# Shaping a minibinder against a DUF3305 protein

The target is a DUF3305 domain-containing protein from Pseudomonadota.

Target sequence: MQHPSFTAAVLMQWTRLNDRWQSEKWEAVGVTGDEGAPPPPTLPGPVLLHQDHASARWLHPGYALTLYRDEAEGYYLNLSAPQPFVFVTWRLEDGMARPTSLTLSYNEAARMMDAGEQVDGVPMPEPWRASLAAFVALHYRPETKRNRARPPSFKGARRDEP

Starting 85-residue minibinder: NEEEGGVTLEDLENALEQLAERFAEYDYELEVDRDGNDVVVTLIKYDDEPIDESVIALLRPVLSYFAENIPGLQVRMRLRKRRRR

Computed backbone of the complex, before any changes:
């Protein structure tokens, strides 16, 4: 069975700050995309959508996001929040914040943050929410209580094939 | 955010110019017809193959961004095939 996938574009915001120890701020502020469309393999980098002296907005197209069964708990936790998010990991490269990966898993986002990555949550598109809910309904199995001494590492269940 | 309220038709034209240059490398052309706040963007392919959905999916977020951020803007996308020469 093929897992659901999404082709996404990420909206990144640059803001000039009037602050002695931080002169600028980068953040992800939005995500759009289509379920099932493959990412274009050869399209160019970001598109500048707006710029003035205090801010800029960049659209970064061509990101793929695939659902994996071993992240189903993280998807469930995300859907349980009042506002489900898409979690965008990004890095500063050559003076520009560039998205590096997207996930719908709260647990994956938490692991990325623990590893020191820059992670921003942006509102999840409504069509993605429906697809994610169906995936969770099919694949989420609560862990057995017998094996919970502390947050488990699902060695046999994690990062297996999607 | 006050910077978001400053999005202009010039920003739209600059974004479309960026896309037009990039799409030309793959034998796509963008034509833009503007009459005030009515903008029609035509994506043109120069072969007999269907226009790739992935290219449409890239152009659509750009147009949607401007439609949402410029009050009164009416943006439409059209798809065309054209013979070369």
């Amino acid at each position: 069975m093929q897992h659901p996938s999404f082709t996404a574009a990420v909206l990144m915001q640059w803001t000039r700050l009037n602050d002695r120890w931080q002169s600028e701020k980068w953040e992800a502020v939005g995500v759009t995309g289509d379920e099932g469309a493959p990412p274009p393999p050869t399209l160019p980098g970001p598109v500048l959508l707006h710029q003035d002296h205090a801010s800029a907005r960049w659209l970064h197209p061509g990101y793929a996001l695939t659902l994996y069964r071993d992240e189903a708990e993280g998807y469930y936790l995300n859907l349980s929040a009042p506002q489900p998010f898409v979690f965008v990991t990004w890095r500063l490269e050559d003076g520009m914040a560039r998205p590096t990966s997207l996930t719908l898993s709260y647990n994956e986002a938490a692991r990325m943050m623990d590893a020191g990555e820059q992670v921003d949550g942006v509102p999840m598109p409504e069509p993605w929410r429906a697809s994610l809910a169906a995936f969770v309904a099919l694949h989420y199995r609560p862990e057995t209580k017998r094996n919970r001494a502390r947050p488990p590492s699902f060695k046999g269940a994690r990062r297996d094939e999607p | 955010n006050e910077e978001e309220g400053g999005v202009t038709l010039e920003d739209l034209e600059n974004a479309l110019e960026q896309l037009a240059e990039r799409f030309a490398e793959y034998d796509y052309e963008l034509e833009v017809d503007r009459d005030g706040n009515d903008v029609v963007v035509t994506l043109i392919k120069y072969d007999d193959e269907p226009i790739d959905e992935s290219v449409i999916a890239l152009l659509r977020p750009v147009l949607s961004y401007f439609a949402e951020n410029i009050p009164g803007l009416q943006v439409r996308m059209r798809l065309r095939k054209r013979r070369r020469r």

The target's site combines a proline-rich loop, A37 to P46, with strand residues including D34, V47 to Q51, R57, L59 and P61. All structures and binding outcomes here come from computation, not measurement. Each variant is built on the template, the best design so far, and replacements always belong to the binder.

## A15→M, L19→Y, L58→Y

Problem: In helix 1, A15 grazes target V47 to L49, and L19 grazes V47. L58, in helix 2, rests on target L43 and P61. Do these replacements make association less stable?

Solution: Yes, predicted association is far less stable, with no reliable binding arrangement. Three larger side chains may crowd the interface.

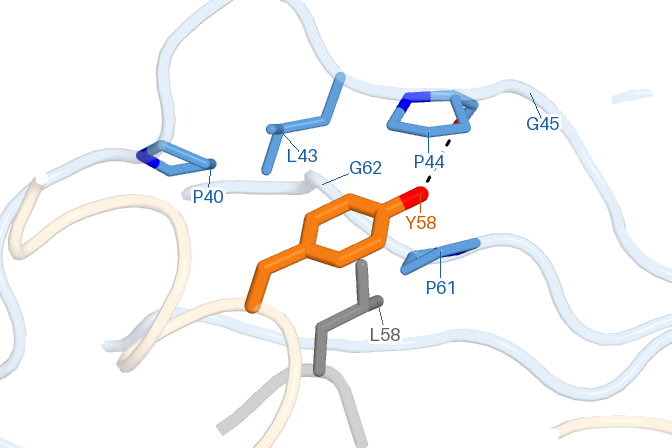
L58→Y near target L43 and P61, with the old side chain gray, the new orange and target residues blue. Throughout, dashed lines are the polar contacts of just the one model drawn; only those that persist from model to model count as bonds in the text.

## Q18→Y, Y65→Q

Problem: Q18 (helix 1) touches target V47 and L48, hydrogen-bonding to the latter's backbone. Y65 (helix 2) meets target L49 and R57. Does this pair improve affinity?

Solution: No, predicted affinity drops sharply, and the binder cannot be placed confidently. Losing both an amide's hydrogen bond and a ring's packing may explain it.

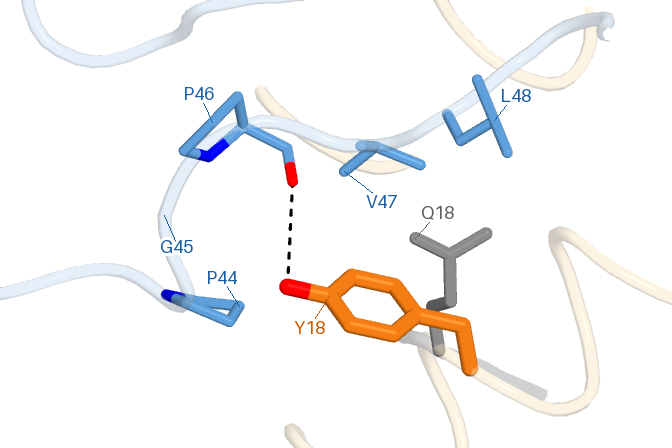
Q18→Y beside target V47 and L48.

## A57→R, L58→K, Y65→F

Problem: In helix 2, A57 has no consistent partner, L58 touches target L43 and P61, and Y65 touches target L49 and R57. Which binds more strongly, variant or template?

Solution: The template is predicted stronger. The arginine reaches target T7 and the lysine keeps leucine's partners, but F65 loses target R57. The missing hydroxyl, or charge against nonpolar residues, may be responsible.

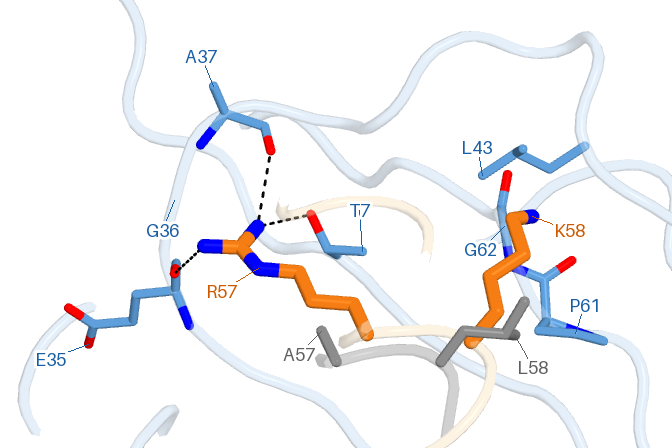
L58→K and A57→R near target T7, L43 and P61.

## A15→F, S54→L, V62→M

Problem: A15 skims target V47 to L49. In helix 2, S54 meets target P40, and V62 brushes target L49 and L59. Which way do these replacements push binding?

Solution: Steeply downward, in the prediction. No convincing complex forms, possibly because positions 15 and 62 lack room.

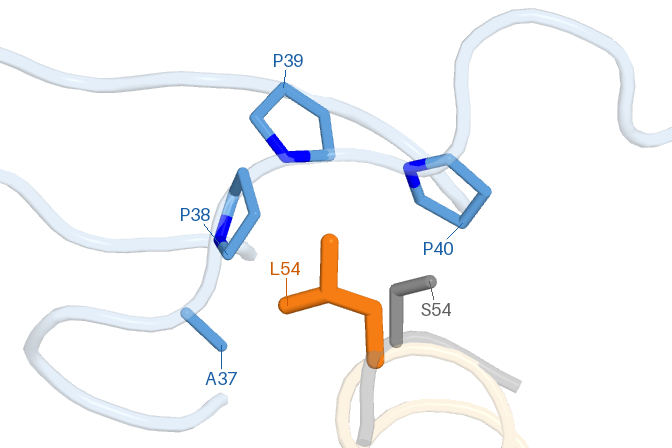
S54→L, overlaid on the template's pose, near target P39 and P40.

## E4→D, A15→I, P61→L

Problem: Loop residue E4 has no regular contact, A15 grazes target V47 to L49, and binder P61 (helix 2) touches target A9 and L59. Would this variant disrupt binding?

Solution: Yes, modelled binding is severely disrupted, leaving no dependable placement. Enlarging A15 is again a suspect, though not an isolated one.

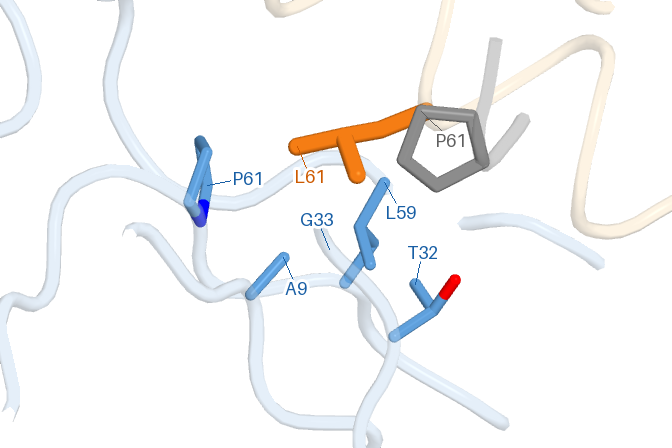
Binder P61→L near target A9 and L59.

## S54→W

Problem: S54 lies against target P40. Evaluate the effect of tryptophan on affinity.

Solution: Predicted affinity increases, and this variant becomes the template. W54 covers target P40 and P41, probably because proline rings stack well on a broad aromatic face. Binder R22 gains a bond to target P44's backbone, while Y26 loses target L43.

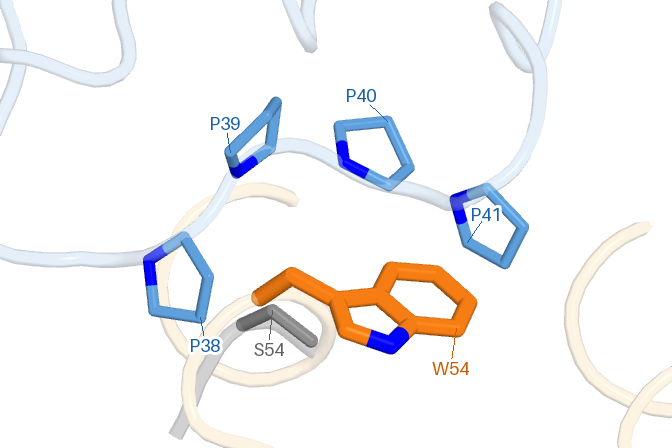
S54→W beside target P40 and P41.

## V7→L, A57→D

Problem: Loop residue V7 touches target H50, and A57 brushes target A37. Do these replacements destabilize association?

Solution: Yes, computed stability falls greatly. L7 keeps target H50 and D57 grazes target P38, while Y65 loses target R57. These modest shifts hardly explain so large a drop.

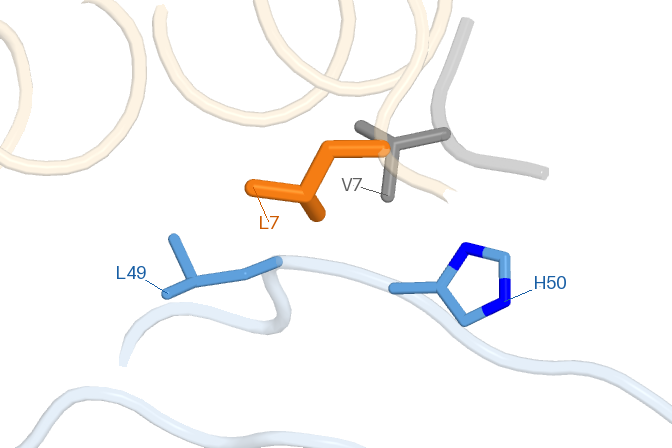
V7→L near target L49 and H50.

## R60→Y

Problem: R60, in helix 2, forms a salt bridge with target D34. Can you tell whether tyrosine improves affinity?

Solution: It does not: predicted affinity falls steeply. Y60 only skims target D34, and the lost charge pairing is the likely cause. Binder Q18 and P61 also lose target V47 and L59, respectively.

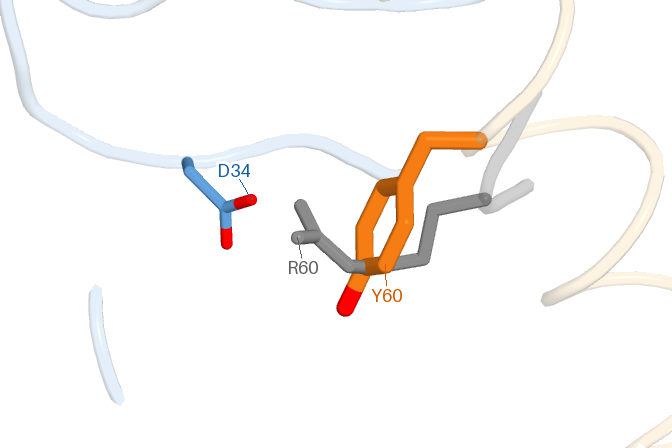
R60→Y beside target D34.

## E4→P, P61→A, S64→D

Problem: E4 and S64 (helix 2) lack lasting contacts, while binder P61 rests on target A9, T32 and L59. How does this variant rank against the template?

Solution: The variant is predicted stronger, and all three replacements carry forward. P4 and D64 find no steady partners, and A61 merely brushes target T32 and L59, but V62 now presses against target L49. Removing a helical proline may let helix 2 settle, though no replacement can be credited alone.

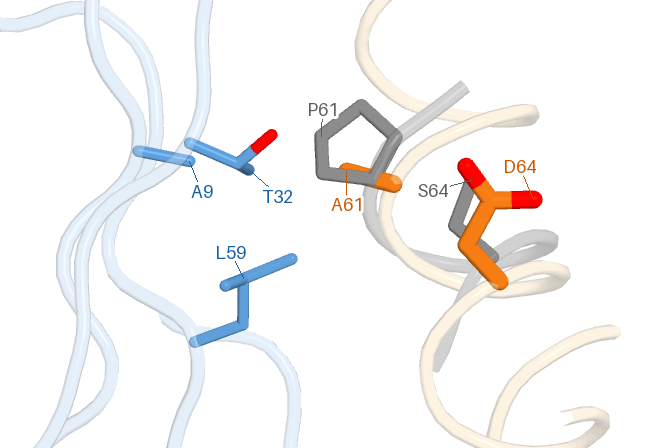
Binder P61→A and S64→D with target A9, T32 and L59.

## Q18→F

Problem: Q18 touches target V47 and L48 and bonds to the L48 backbone. In which direction does phenylalanine push binding?

Solution: Downward, as modelled. F18 meets target P46 and V47 but cannot form that hydrogen bond, and R22 loses its bonds to target G45 and P46. Exposed backbone here seems to need polar partners.

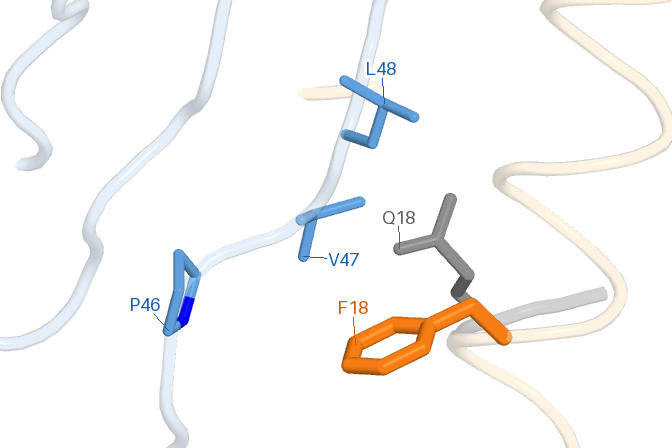
Q18→F beside target P46, V47 and L48.

## D11→Q, Q18→N, L58→V

Problem: D11 (helix 1) touches and hydrogen-bonds to target H50, Q18 engages target V47 and L48, and L58 meets target P44 and P61. Would these replacements disrupt binding?

Solution: Yes, predicted binding suffers badly. Q11 keeps the bond but not the packing, V58 retains only target P61, and N18 loses its backbone bond. The shorter side chains at 18 and 58 probably lack reach.

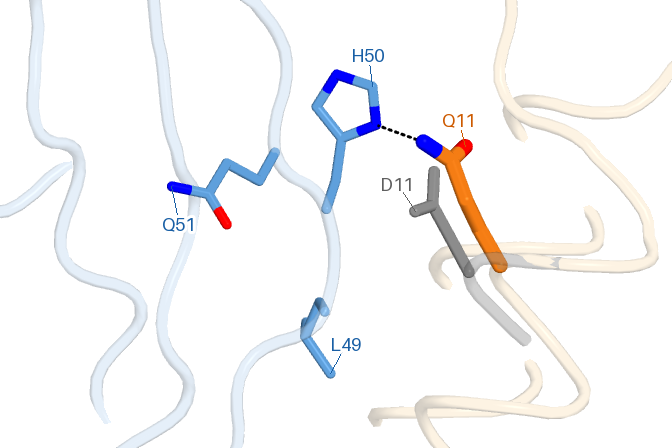
D11→Q near target H50.

## V62→Y

Problem: V62 sits against target L49. Evaluate tyrosine's effect on affinity.

Solution: Computed affinity decreases greatly. Y62 meets target V47, L59 and P61 instead, while binder Q18, L19 and R22 each lose contact with part of the target. The ring probably crowds helix 1.

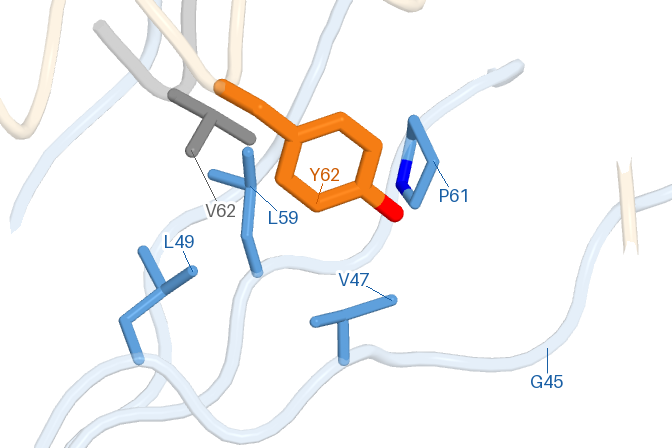
V62→Y among target V47, L49, L59 and P61.

## L9→I, W54→S

Problem: L9 (helix 1) has no steady partner, while W54 covers target P40, P41 and P44. Does this pair make association less stable?

Solution: Yes, predicted stability decreases. I9 remains uninvolved, and S54 touches only target P39. Together with the earlier single replacement, this points to lost aromatic packing.

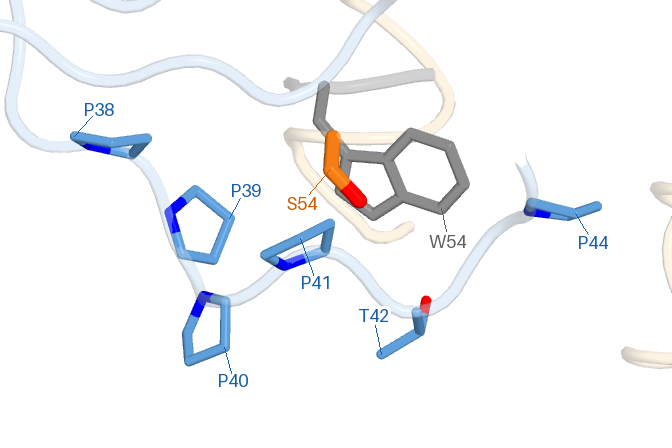
W54→S beside target P39, P40, P41 and P44.

## E2→Y, R22→M, Y65→K

Problem: Loop residue E2 lacks regular contacts. R22 (helix 1) bonds to the target backbone from P44 to P46. Y65 touches target L11, L49 and R57, hydrogen-bonding to the last. Does affinity improve?

Solution: No, predicted affinity plunges, with no trustworthy complex. Methionine cannot donate arginine's hydrogen bonds, and lysine may repel target R57.

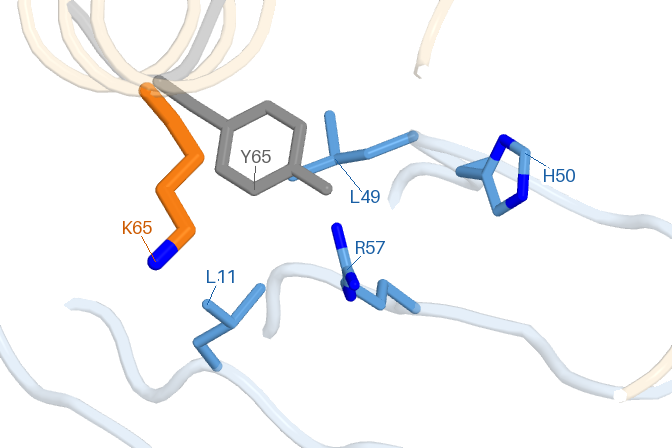
Y65→K, overlaid on the template's pose, near target L11, L49 and R57.

## A15→I, W54→M

Problem: A15 skims target V47 to L49, and W54 lies on target P40, P41 and P44. Rank this variant against the template.

Solution: The template is predicted far stronger, and the variant's placement is uncertain. Crowding at 15 may compound the loss of tryptophan's rings.

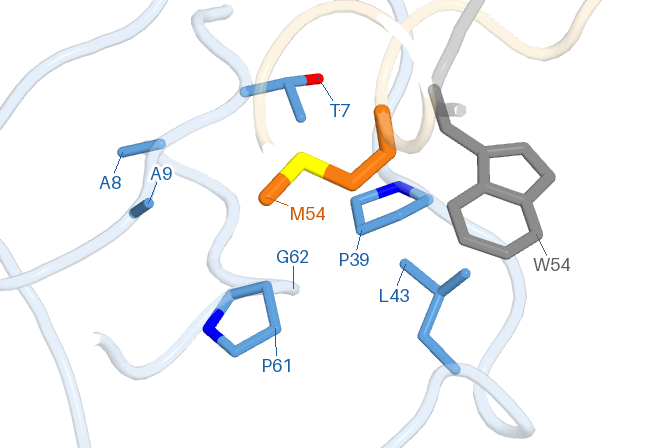
W54→M with target P39, L43 and P61.

## R22→K, F66→H

Problem: R22 bonds to the target backbone from P44 to P46, and F66 (helix 2) touches target L49. Which way does binding move?

Solution: Upward, by prediction, making this the template. K22 keeps the bonds to target P44 and P46 and lies against P44 and V47. H66 still touches target L49 and adds a hydrogen bond to its backbone. Either replacement, or both, could supply the gain.

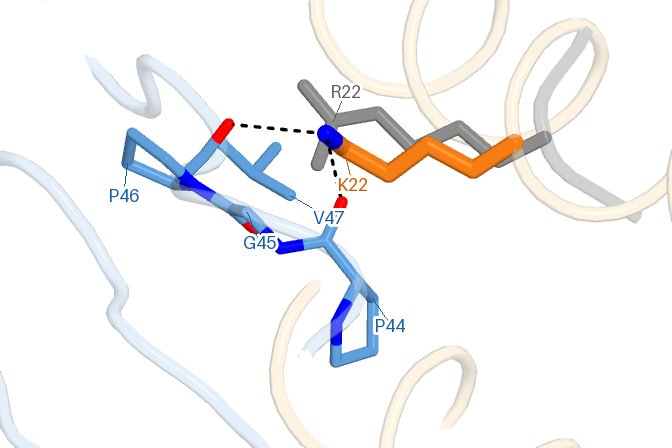
R22→K beside target P44 to V47.

## D11→E, V62→L

Problem: D11 touches and bonds to target H50, and V62 rests on target L49. Would lengthening both disrupt binding?

Solution: Yes, severely, according to the prediction. Both keep their partners, E11 adds a bond to target Q51's backbone, and R60 pairs with target D34, though L19 loses target V47. The contacts leave the drop unexplained, although bulk at 62 is a possibility.

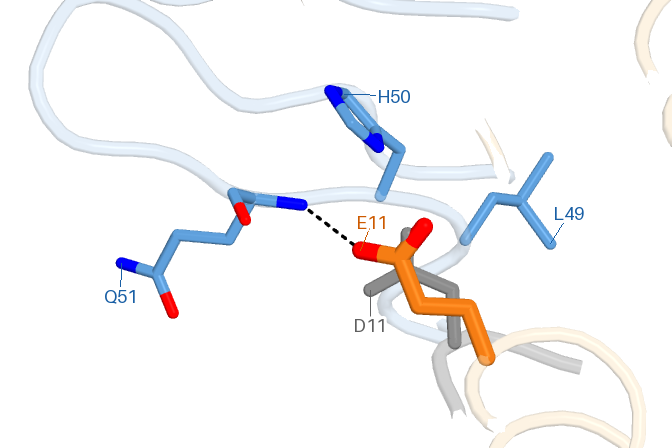
D11→E near target H50 and Q51.

## L19→K

Problem: L19 nestles against target V47. Evaluate lysine's effect on affinity.

Solution: Predicted affinity decreases sharply, and no reliable arrangement emerges. Burying a charge beside valine is probably costly.

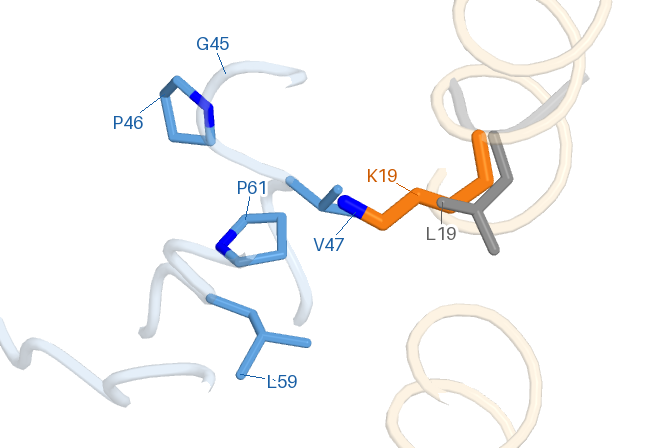
L19→K, overlaid on the template's pose, near target V47, L59 and P61.

## What this target wants

The best design overall: NEEPGGVTLEDLENALEQLAEKFAEYDYELEVDRDGNDVVVTLIKYDDEPIDEWVIALLRAVLDYHAENIPGLQVRMRLRKRRRR

It carries E4→P, R22→K, S54→W, P61→A, S64→D and F66→H. Its interface is confidently modelled, and its predicted binding far exceeds that of the starting design.

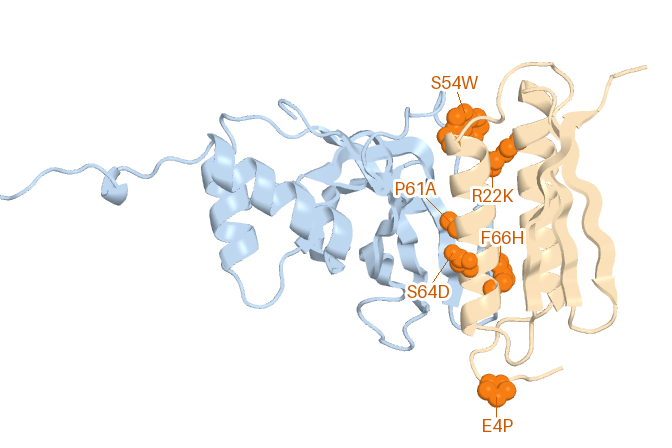
The final complex, with the target pale blue, the binder pale orange and side chains changed from the start as orange spheres.

The predictions favor a broad aromatic, W54, on the target's prolines, and polar side chains long enough to reach the target's backbone: Q18 for L48, K22 for P44 and P46, and H66 for L49. Binder L19, L58, V62 and Y65 cover the largely nonpolar strand surface, V7 and D11 hold target H50, and Y26 meets target P41 and T42. Among the retained replacements, only W54 is tested alone.

They disfavor charge at binder position 19, bulk at 62, aromatics at 18 and tyrosine at 60, although R60's salt bridge is not a steady feature of the final interface. Keeping A15 small and Y65 intact also looks prudent, on evidence drawn only from combined replacements.